Designing a minibinder against MraZ, change by change

The target is the bacterial transcriptional regulator MraZ.

Target sequence: MQVDYFERKLDDKRRLTMPAELREEFASGVVLTRGFGKYLHLYPRRVWDKEVESALQGSILDERIADLNVKFRRGKTASTLDQKQGRVTVEQHLLDYAGIDREIVAVRAGAYFRVMAADVADVD

Starting binder sequence: SEEEEEEEMMDILFLAGVVDVIADLLQSAGELDKMSEEEREAQKQQAVEMLKESFKENGVPESELAEKYLKDFGEVYLVLFENVKKMAKAAQ

Structure prediction before any mutation:
Amino acid sequence: MQVDYFERKLDDKRRLTMPAELREEFASGVVLTRGFGKYLHLYPRRVWDKEVESALQGSILDERIADLNVKFRRGKTASTLDQKQGRVTVEQHLLDYAGIDREIVAVRAGAYFRVMAADVADVD
Amino acid sequence: SEEEEEEEMMDILFLAGVVDVIADLLQSAGELDKMSEEEREAQKQQAVEMLKESFKENGVPESELAEKYLKDFGEVYLVLFENVKKMAKAAQ
């Protein structure tokens, strides 16, 4: 069965423990980026590289888009899961953007998860 | 400066919107070829309105620069739509 929802509490080093059932899906690594709202996108690295990057091709190549592309790369975090515990660090600027302190809800949205503060999930 | 901070916020929200649009388009990729021009334009305008609302919620004032961001977002939407539609067709 596919996991579509999970709750986690970030540890004291801002690490998110992936459910065991999702570790194969995220084995290639994790991409975290800002969402259109007070939430983050959590992608398997393979999905990001094959699908999201492909959709961006040719869309933003002029001078203004070049500056946005630099800022886009700064707002993204790519990492691998820690092999022992299946953890990924969430950078502070992403937590600040999403208004996350320690408790998160992750909800599957197609090929990625939306990650938000547990209390924001109740409001949405 | 205040103007530089507003522009940085618009950049952040624009790029977050680009990612969200891509995610939404990928989720419905198999249906894009069946969408009418009217449906596509309606969805584009909805996305532009979401960015406009996001600007308002984040304290970005109305300005000529903000309007340029909104217009550019609509143009980027159309490019992303075509890219995802082509990707979906190539995968068939």

All structures here are computer predictions, and every outcome comes from scoring their binding interfaces rather than from measurement.

What happens when the binder takes p.Ile12Val and p.Asn83Asp together? Ile12, in its first helix, rests against the target's Arg34 and Tyr97. Asn83, in its third helix, hydrogen-bonds to the target backbone at Ala55 and Gln57. The result is a large predicted loss, so the starting sequence remains the working design. The mutant cannot be placed reliably on the target, leaving no new contacts to inspect. Valine shortens a hydrophobic side chain and aspartate lacks asparagine's hydrogen-bond donor, so either change, or both, could be responsible.

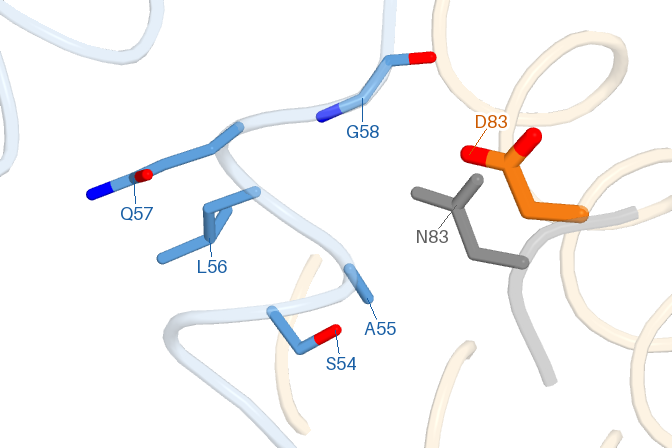
The p.Asn83Asp change beside target residues Ser54 to Gly58, with the old side chain in gray, the new one in orange and the target's residues in blue. Throughout, dashed lines are the polar contacts of just the one model drawn; only those that persist from model to model count as bonds in the text.

How does p.Leu15Ala fare? The binder's Leu15 reaches from the first helix to the target's Leu68, Lys71 and Phe72. The change is predicted to be tolerated, with no clear gain, and is not kept. Alanine retains only the Phe72 contact, while nearby contacts with the target's Arg64 and Leu68 shift. Leucine's extra reach seems to bring little net benefit.

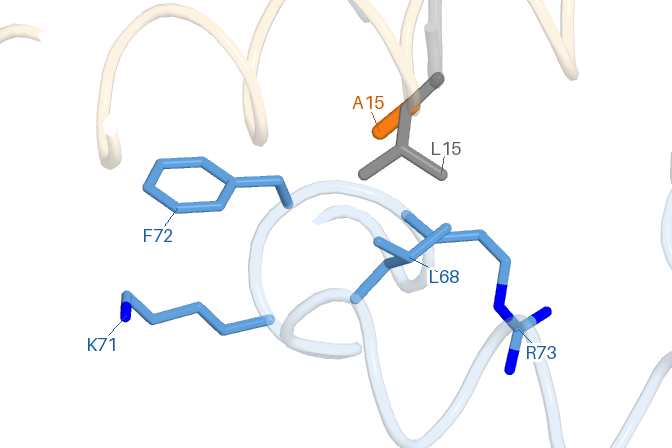
The p.Leu15Ala change with the target's Leu68, Lys71, Phe72 and Arg73.

What does p.Asp20Glu do? Asp20, on the binder's first helix, lies against the target's Phe36 and Tyr39. It hydrogen-bonds to the Phe36 backbone and to Tyr39 and His41, and forms a salt bridge with the target's Arg114. This mutant is superior by the score and becomes the working design. Glu20 keeps all those interactions, and the binder's Ser54 now meets Phe36 too. An extra methylene may let the carboxylate reach the same partners with less strain.

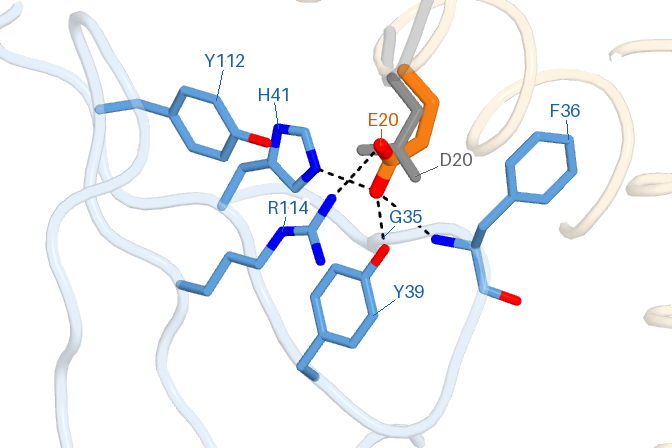
The p.Asp20Glu change among the target's Phe36, Tyr39, His41 and Arg114.

With Glu20 in place, what is the effect of p.Leu15Ala? The binder's leucine still touches the target's Leu68, Lys71 and Phe72. Again the score is essentially unchanged, and leucine stays. Ala15 reaches only Phe72. Elsewhere, a salt bridge forms between binder Glu8 and target Arg74 while the one between binder Asp72 and target Arg64 disappears, so gains and losses may be cancelling.

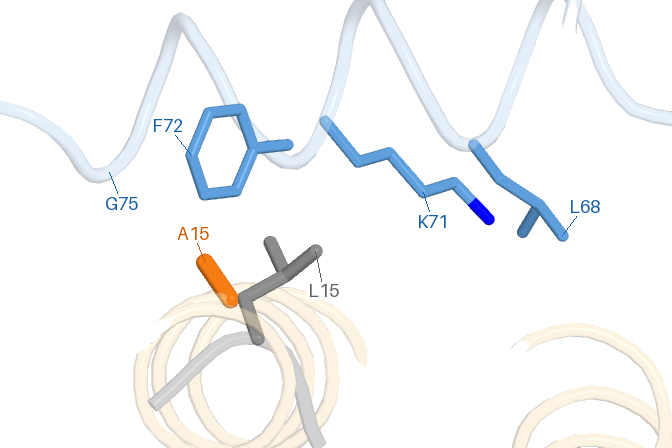
The p.Leu15Ala change with the target's Leu68, Lys71, Phe72 and Gly75.

What about an aromatic ring, through p.Glu20Phe? The binder's glutamate ties together the target's Phe36, Tyr39, His41 and Arg114. The change is predicted to diminish binding sharply, and Glu20 is retained. Phe20 still touches Phe36, but the hydrogen bonds and salt bridge are gone. Contact between rings apparently cannot replace a carboxylate in a site that offers hydrogen-bond donors and a positive charge.

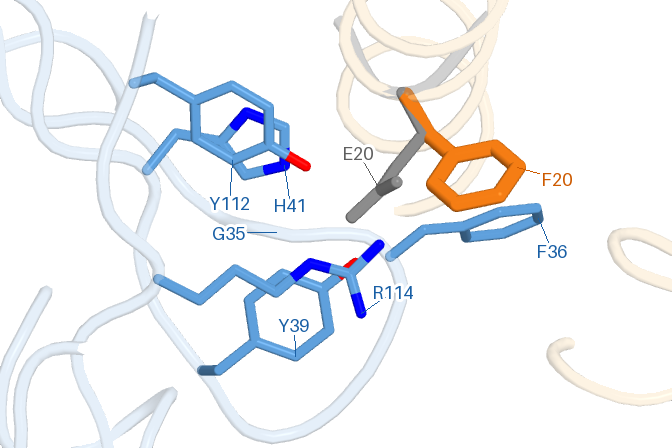
The p.Glu20Phe change among the target's Phe36, Tyr39, His41 and Arg114.

Does p.Val19Ile make a difference? Val19, in the binder's first helix, sits in a largely aromatic pocket formed by the target's Thr33, His41, Tyr43, Trp48 and Phe72. Predicted binding stays about level, and the working design keeps valine. Isoleucine touches the same residues except Thr33. The pocket seems able to take a slightly larger side chain with the same branching near the backbone, without rewarding it.

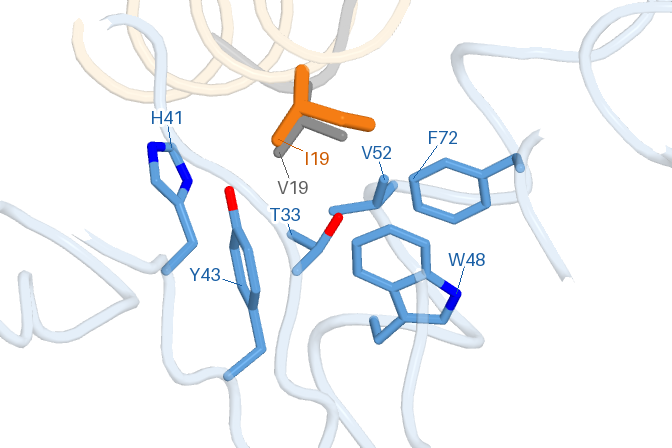
The p.Val19Ile change with the target's Thr33, His41, Tyr43, Trp48 and Phe72.

What follows from p.Val84Phe? Val84, in the binder's third helix, only grazes the target's Ala55. The mutant is far inferior by the score and is set aside. Phenylalanine makes fuller contact with Ala55, but the first helix gives up contacts, including binder Ile12 with target Tyr97 and binder Leu15 with target Lys71. One reading is that the bulky ring nudges the binder out of its seat.

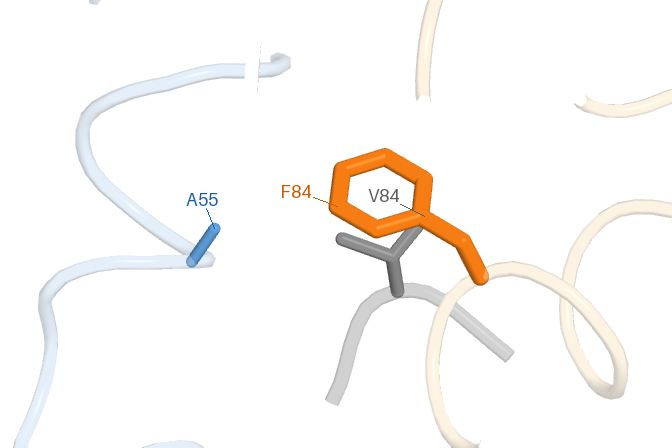
The p.Val84Phe change next to the target's Ala55.

How does the interface respond to p.Asp11Glu? Asp11, on the binder's first helix, lies against the target's Lys71 and forms a salt bridge with it. No real shift in affinity is expected, and the change is not carried forward. Glutamate makes the same contact and the same salt bridge. Lysine is long and flexible, so it can probably meet an acid of either length.

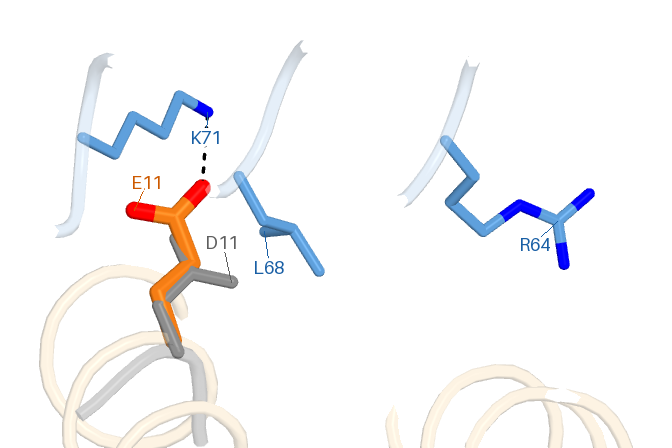
The p.Asp11Glu change near the target's Arg64, Leu68 and Lys71.

What comes of pairing p.Leu51Asp with p.Phe73Leu? Leu51 in the binder's second helix and Phe73 in its third both press against the target's Phe36. The pair is predicted to be severely damaging and is dropped. No trustworthy bound arrangement emerges, so any explanation rests on chemistry alone. Burying a charge beside an aromatic ring is probably costly, and the smaller residue at position 73 may leave a gap, but this mutant cannot separate the two effects.

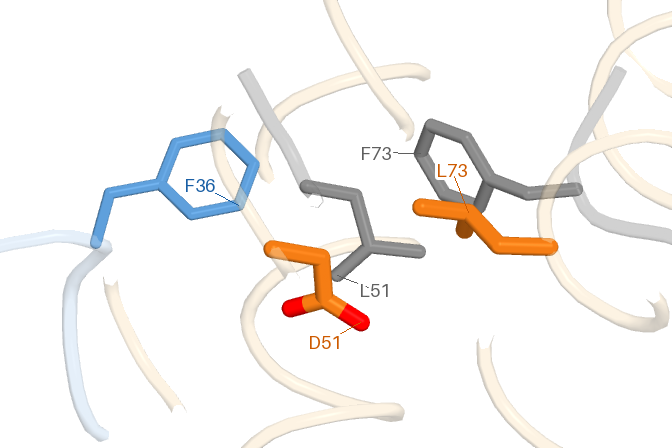
The p.Leu51Asp and p.Phe73Leu changes around the target's Phe36.

How does p.Val19Met compare with the working design? The binder's valine is surrounded by the target's Thr33, His41, Tyr43, Trp48 and Phe72. This change is expected to reduce affinity, so valine stays. Methionine keeps Tyr43, Trp48 and Phe72 and reaches the target's Val52, but leaves Thr33 and His41. Since isoleucine is tolerated here, the pocket may prefer a compact, branched shape to a long, flexible one.

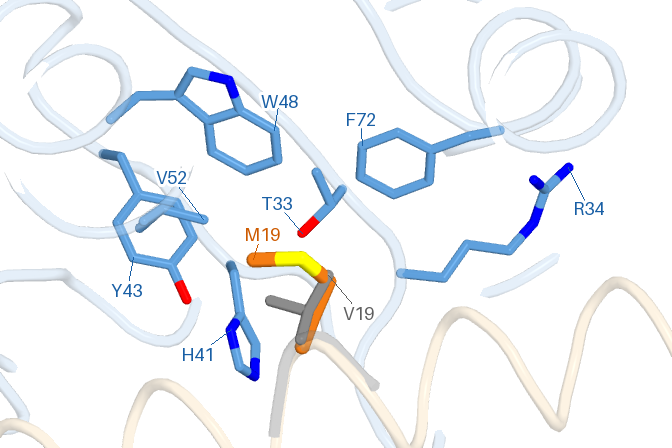
The p.Val19Met change with the target's Thr33, His41, Tyr43, Trp48, Val52 and Phe72.

What if the binder's third helix takes both p.Asp72Asn and p.Val84Thr? Asp72 forms a salt bridge with the target's Arg64, and Val84 brushes the target's Ala55. A large predicted loss follows, and neither change is kept. Asn72 hardly reaches Arg64, and Thr84 has no consistent partner on the target. The binder's Val79 gains contact with target Ser59, but its Ile12 and Leu13 lose target Tyr97. Removing the charge pair is a plausible cause, although an earlier p.Leu15Ala mutant loses that bridge at no net cost, and the more polar threonine may matter as well.

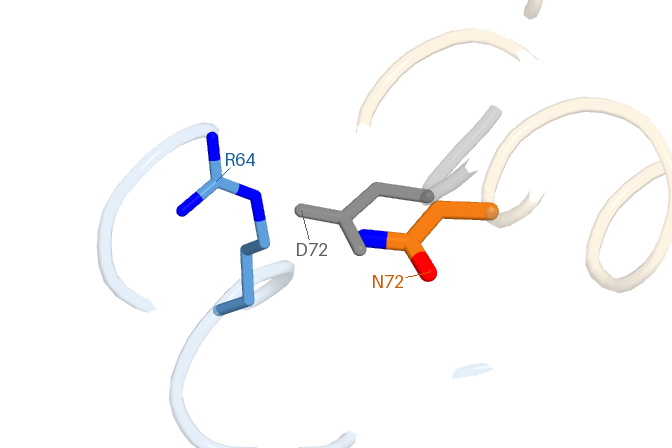
The p.Asp72Asn change beside the target's Arg64.

Does p.Glu64Pro alter the picture? Glu64 belongs to the binder's third helix and makes no lasting contact with the target. The mutant is level with the working design by the score and is not adopted. Proline also stays clear of the target. It often disrupts helices, but may be accommodated here because it lies toward the start of one. An interface score says little about the binder's own stability, however.

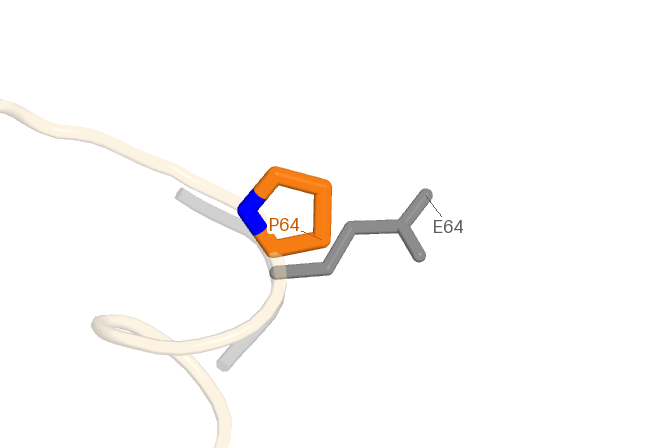
The p.Glu64Pro change, with no target residue near enough to draw.

Where does p.Gln27Ser lead? Gln27, on the binder's first helix, skims the target's Ala109 and Gly110. The swap is predicted to be neutral, and glutamine remains. The shorter serine has no regular contact with the target, which suggests that this light touch contributes little.

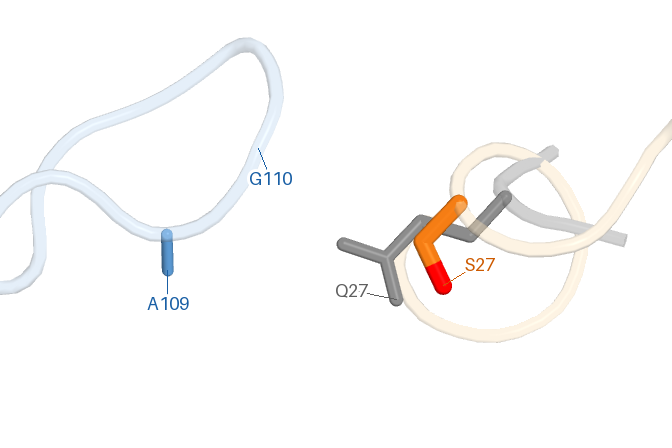
The p.Gln27Ser change near the target's Ala109 and Gly110.

What is the effect of p.Asn83Phe? The binder's Asn83 rests on the target's Ala55 and hydrogen-bonds to the backbone there and at Gln57. The change is predicted to be damaging, so asparagine is kept. The ring lies against the target's Ser54 and Ala55 but cannot make those hydrogen bonds, and some first-helix contacts also fall away. This stretch of exposed target backbone seems better served by an amide than by added hydrophobic surface.

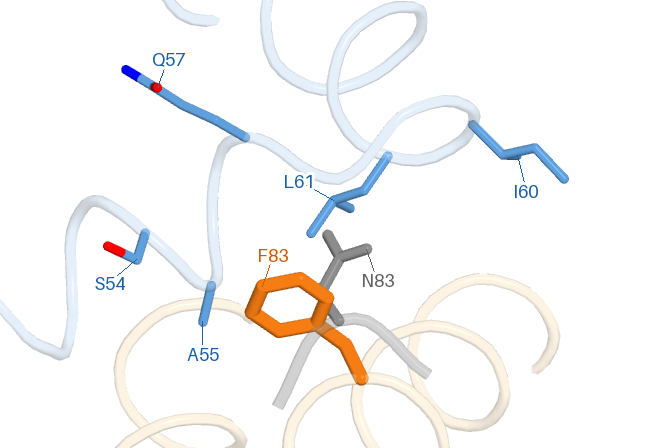
The p.Asn83Phe change with the target's Ser54, Ala55, Gln57, Ile60 and Leu61.

How does p.Leu51Met turn out? Leu51, in the binder's second helix, is one of the side chains surrounding the target's Phe36. The change is predicted to boost binding and joins Glu20 in the working design. Methionine touches the same ring, and the only contact that differs is a lost one between binder Val19 and target Thr33, so the contacts do not explain the gain. A flexible, sulfur-containing chain may simply fit the aromatic surface more closely.

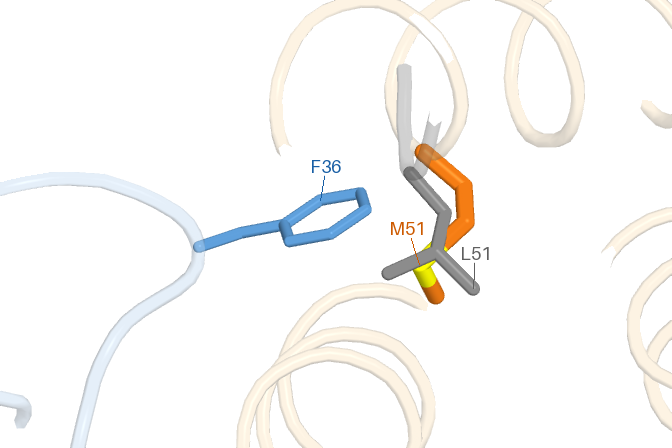
The p.Leu51Met change beside the target's Phe36.

What happens when p.Leu15Ala is combined with p.Asp33Glu? Both sit in the binder's first helix, where Leu15 touches the target's Leu68, Lys71 and Phe72 and Asp33 has no stable target contact. Together they give a predicted gain, and both are carried forward. Ala15 keeps only Phe72, and Glu33 finds no regular partner either, so the contacts offer no clear reason. The alanine alone is neutral in earlier backgrounds, but neither change is tested alone alongside Met51, and the credit belongs to the pair.

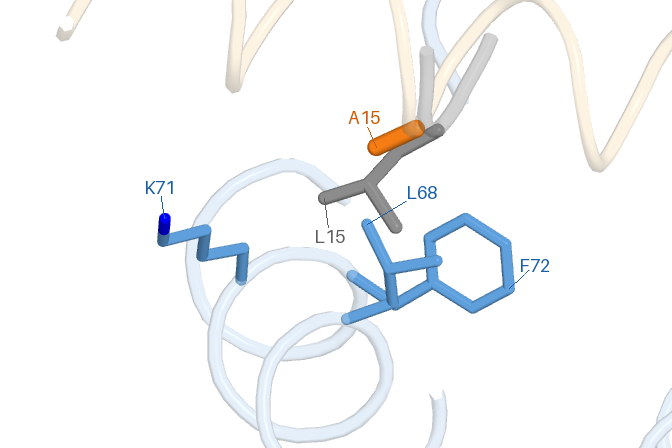
The p.Leu15Ala change with the target's Leu68, Lys71 and Phe72.

The best design overall carries p.Leu15Ala, p.Asp20Glu, p.Asp33Glu and p.Leu51Met. It is far superior to the starting binder by the score, and its interface is predicted with confidence.

Final binder sequence: SEEEEEEEMMDILFAAGVVEVIADLLQSAGELEKMSEEEREAQKQQAVEMMKESFKENGVPESELAEKYLKDFGEVYLVLFENVKKMAKAAQ

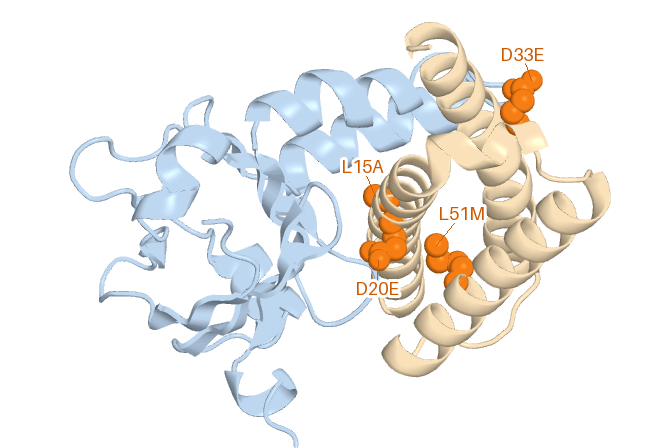
The whole final complex, with the target in pale blue, the binder in pale orange and the side chains that differ from the start as orange spheres.

Against MraZ, the predictions favor an acid at binder position 20, preferably glutamate, to engage the target's Phe36 backbone, Tyr39, His41 and Arg114. Next to it, position 19 does best with a compact, branched hydrophobic residue, valine or isoleucine, in the pocket lined by the target's His41, Tyr43, Trp48 and Phe72. The target's Phe36 ring appears to want mostly nonpolar company from the second helix, with methionine preferred over leucine at position 51.

On the binder's third helix, the predictions favor asparagine at 83 for hydrogen bonds to the target backbone. Acids at binder positions 11 and 72 pair with the target's Lys71 and Arg64. Either acid serves at 11, while the value of the charge at 72 is not isolated. The binder's Ile12, Phe14, Ile22 and Met87 add hydrophobic contact in the model, though none is tested alone. Position 15 can be as small as alanine, and positions 27 and 64 accept the replacements tried.

The changes to avoid, by these predictions, are phenylalanine in place of the hydrogen-bonding residues at 20 and 83, a bulky ring at 84, and methionine at 19. Aspartate at 51 or 83 and asparagine at 72 also deserve caution, along with the changes that accompany them, since each appears only in a double mutant with a large predicted loss.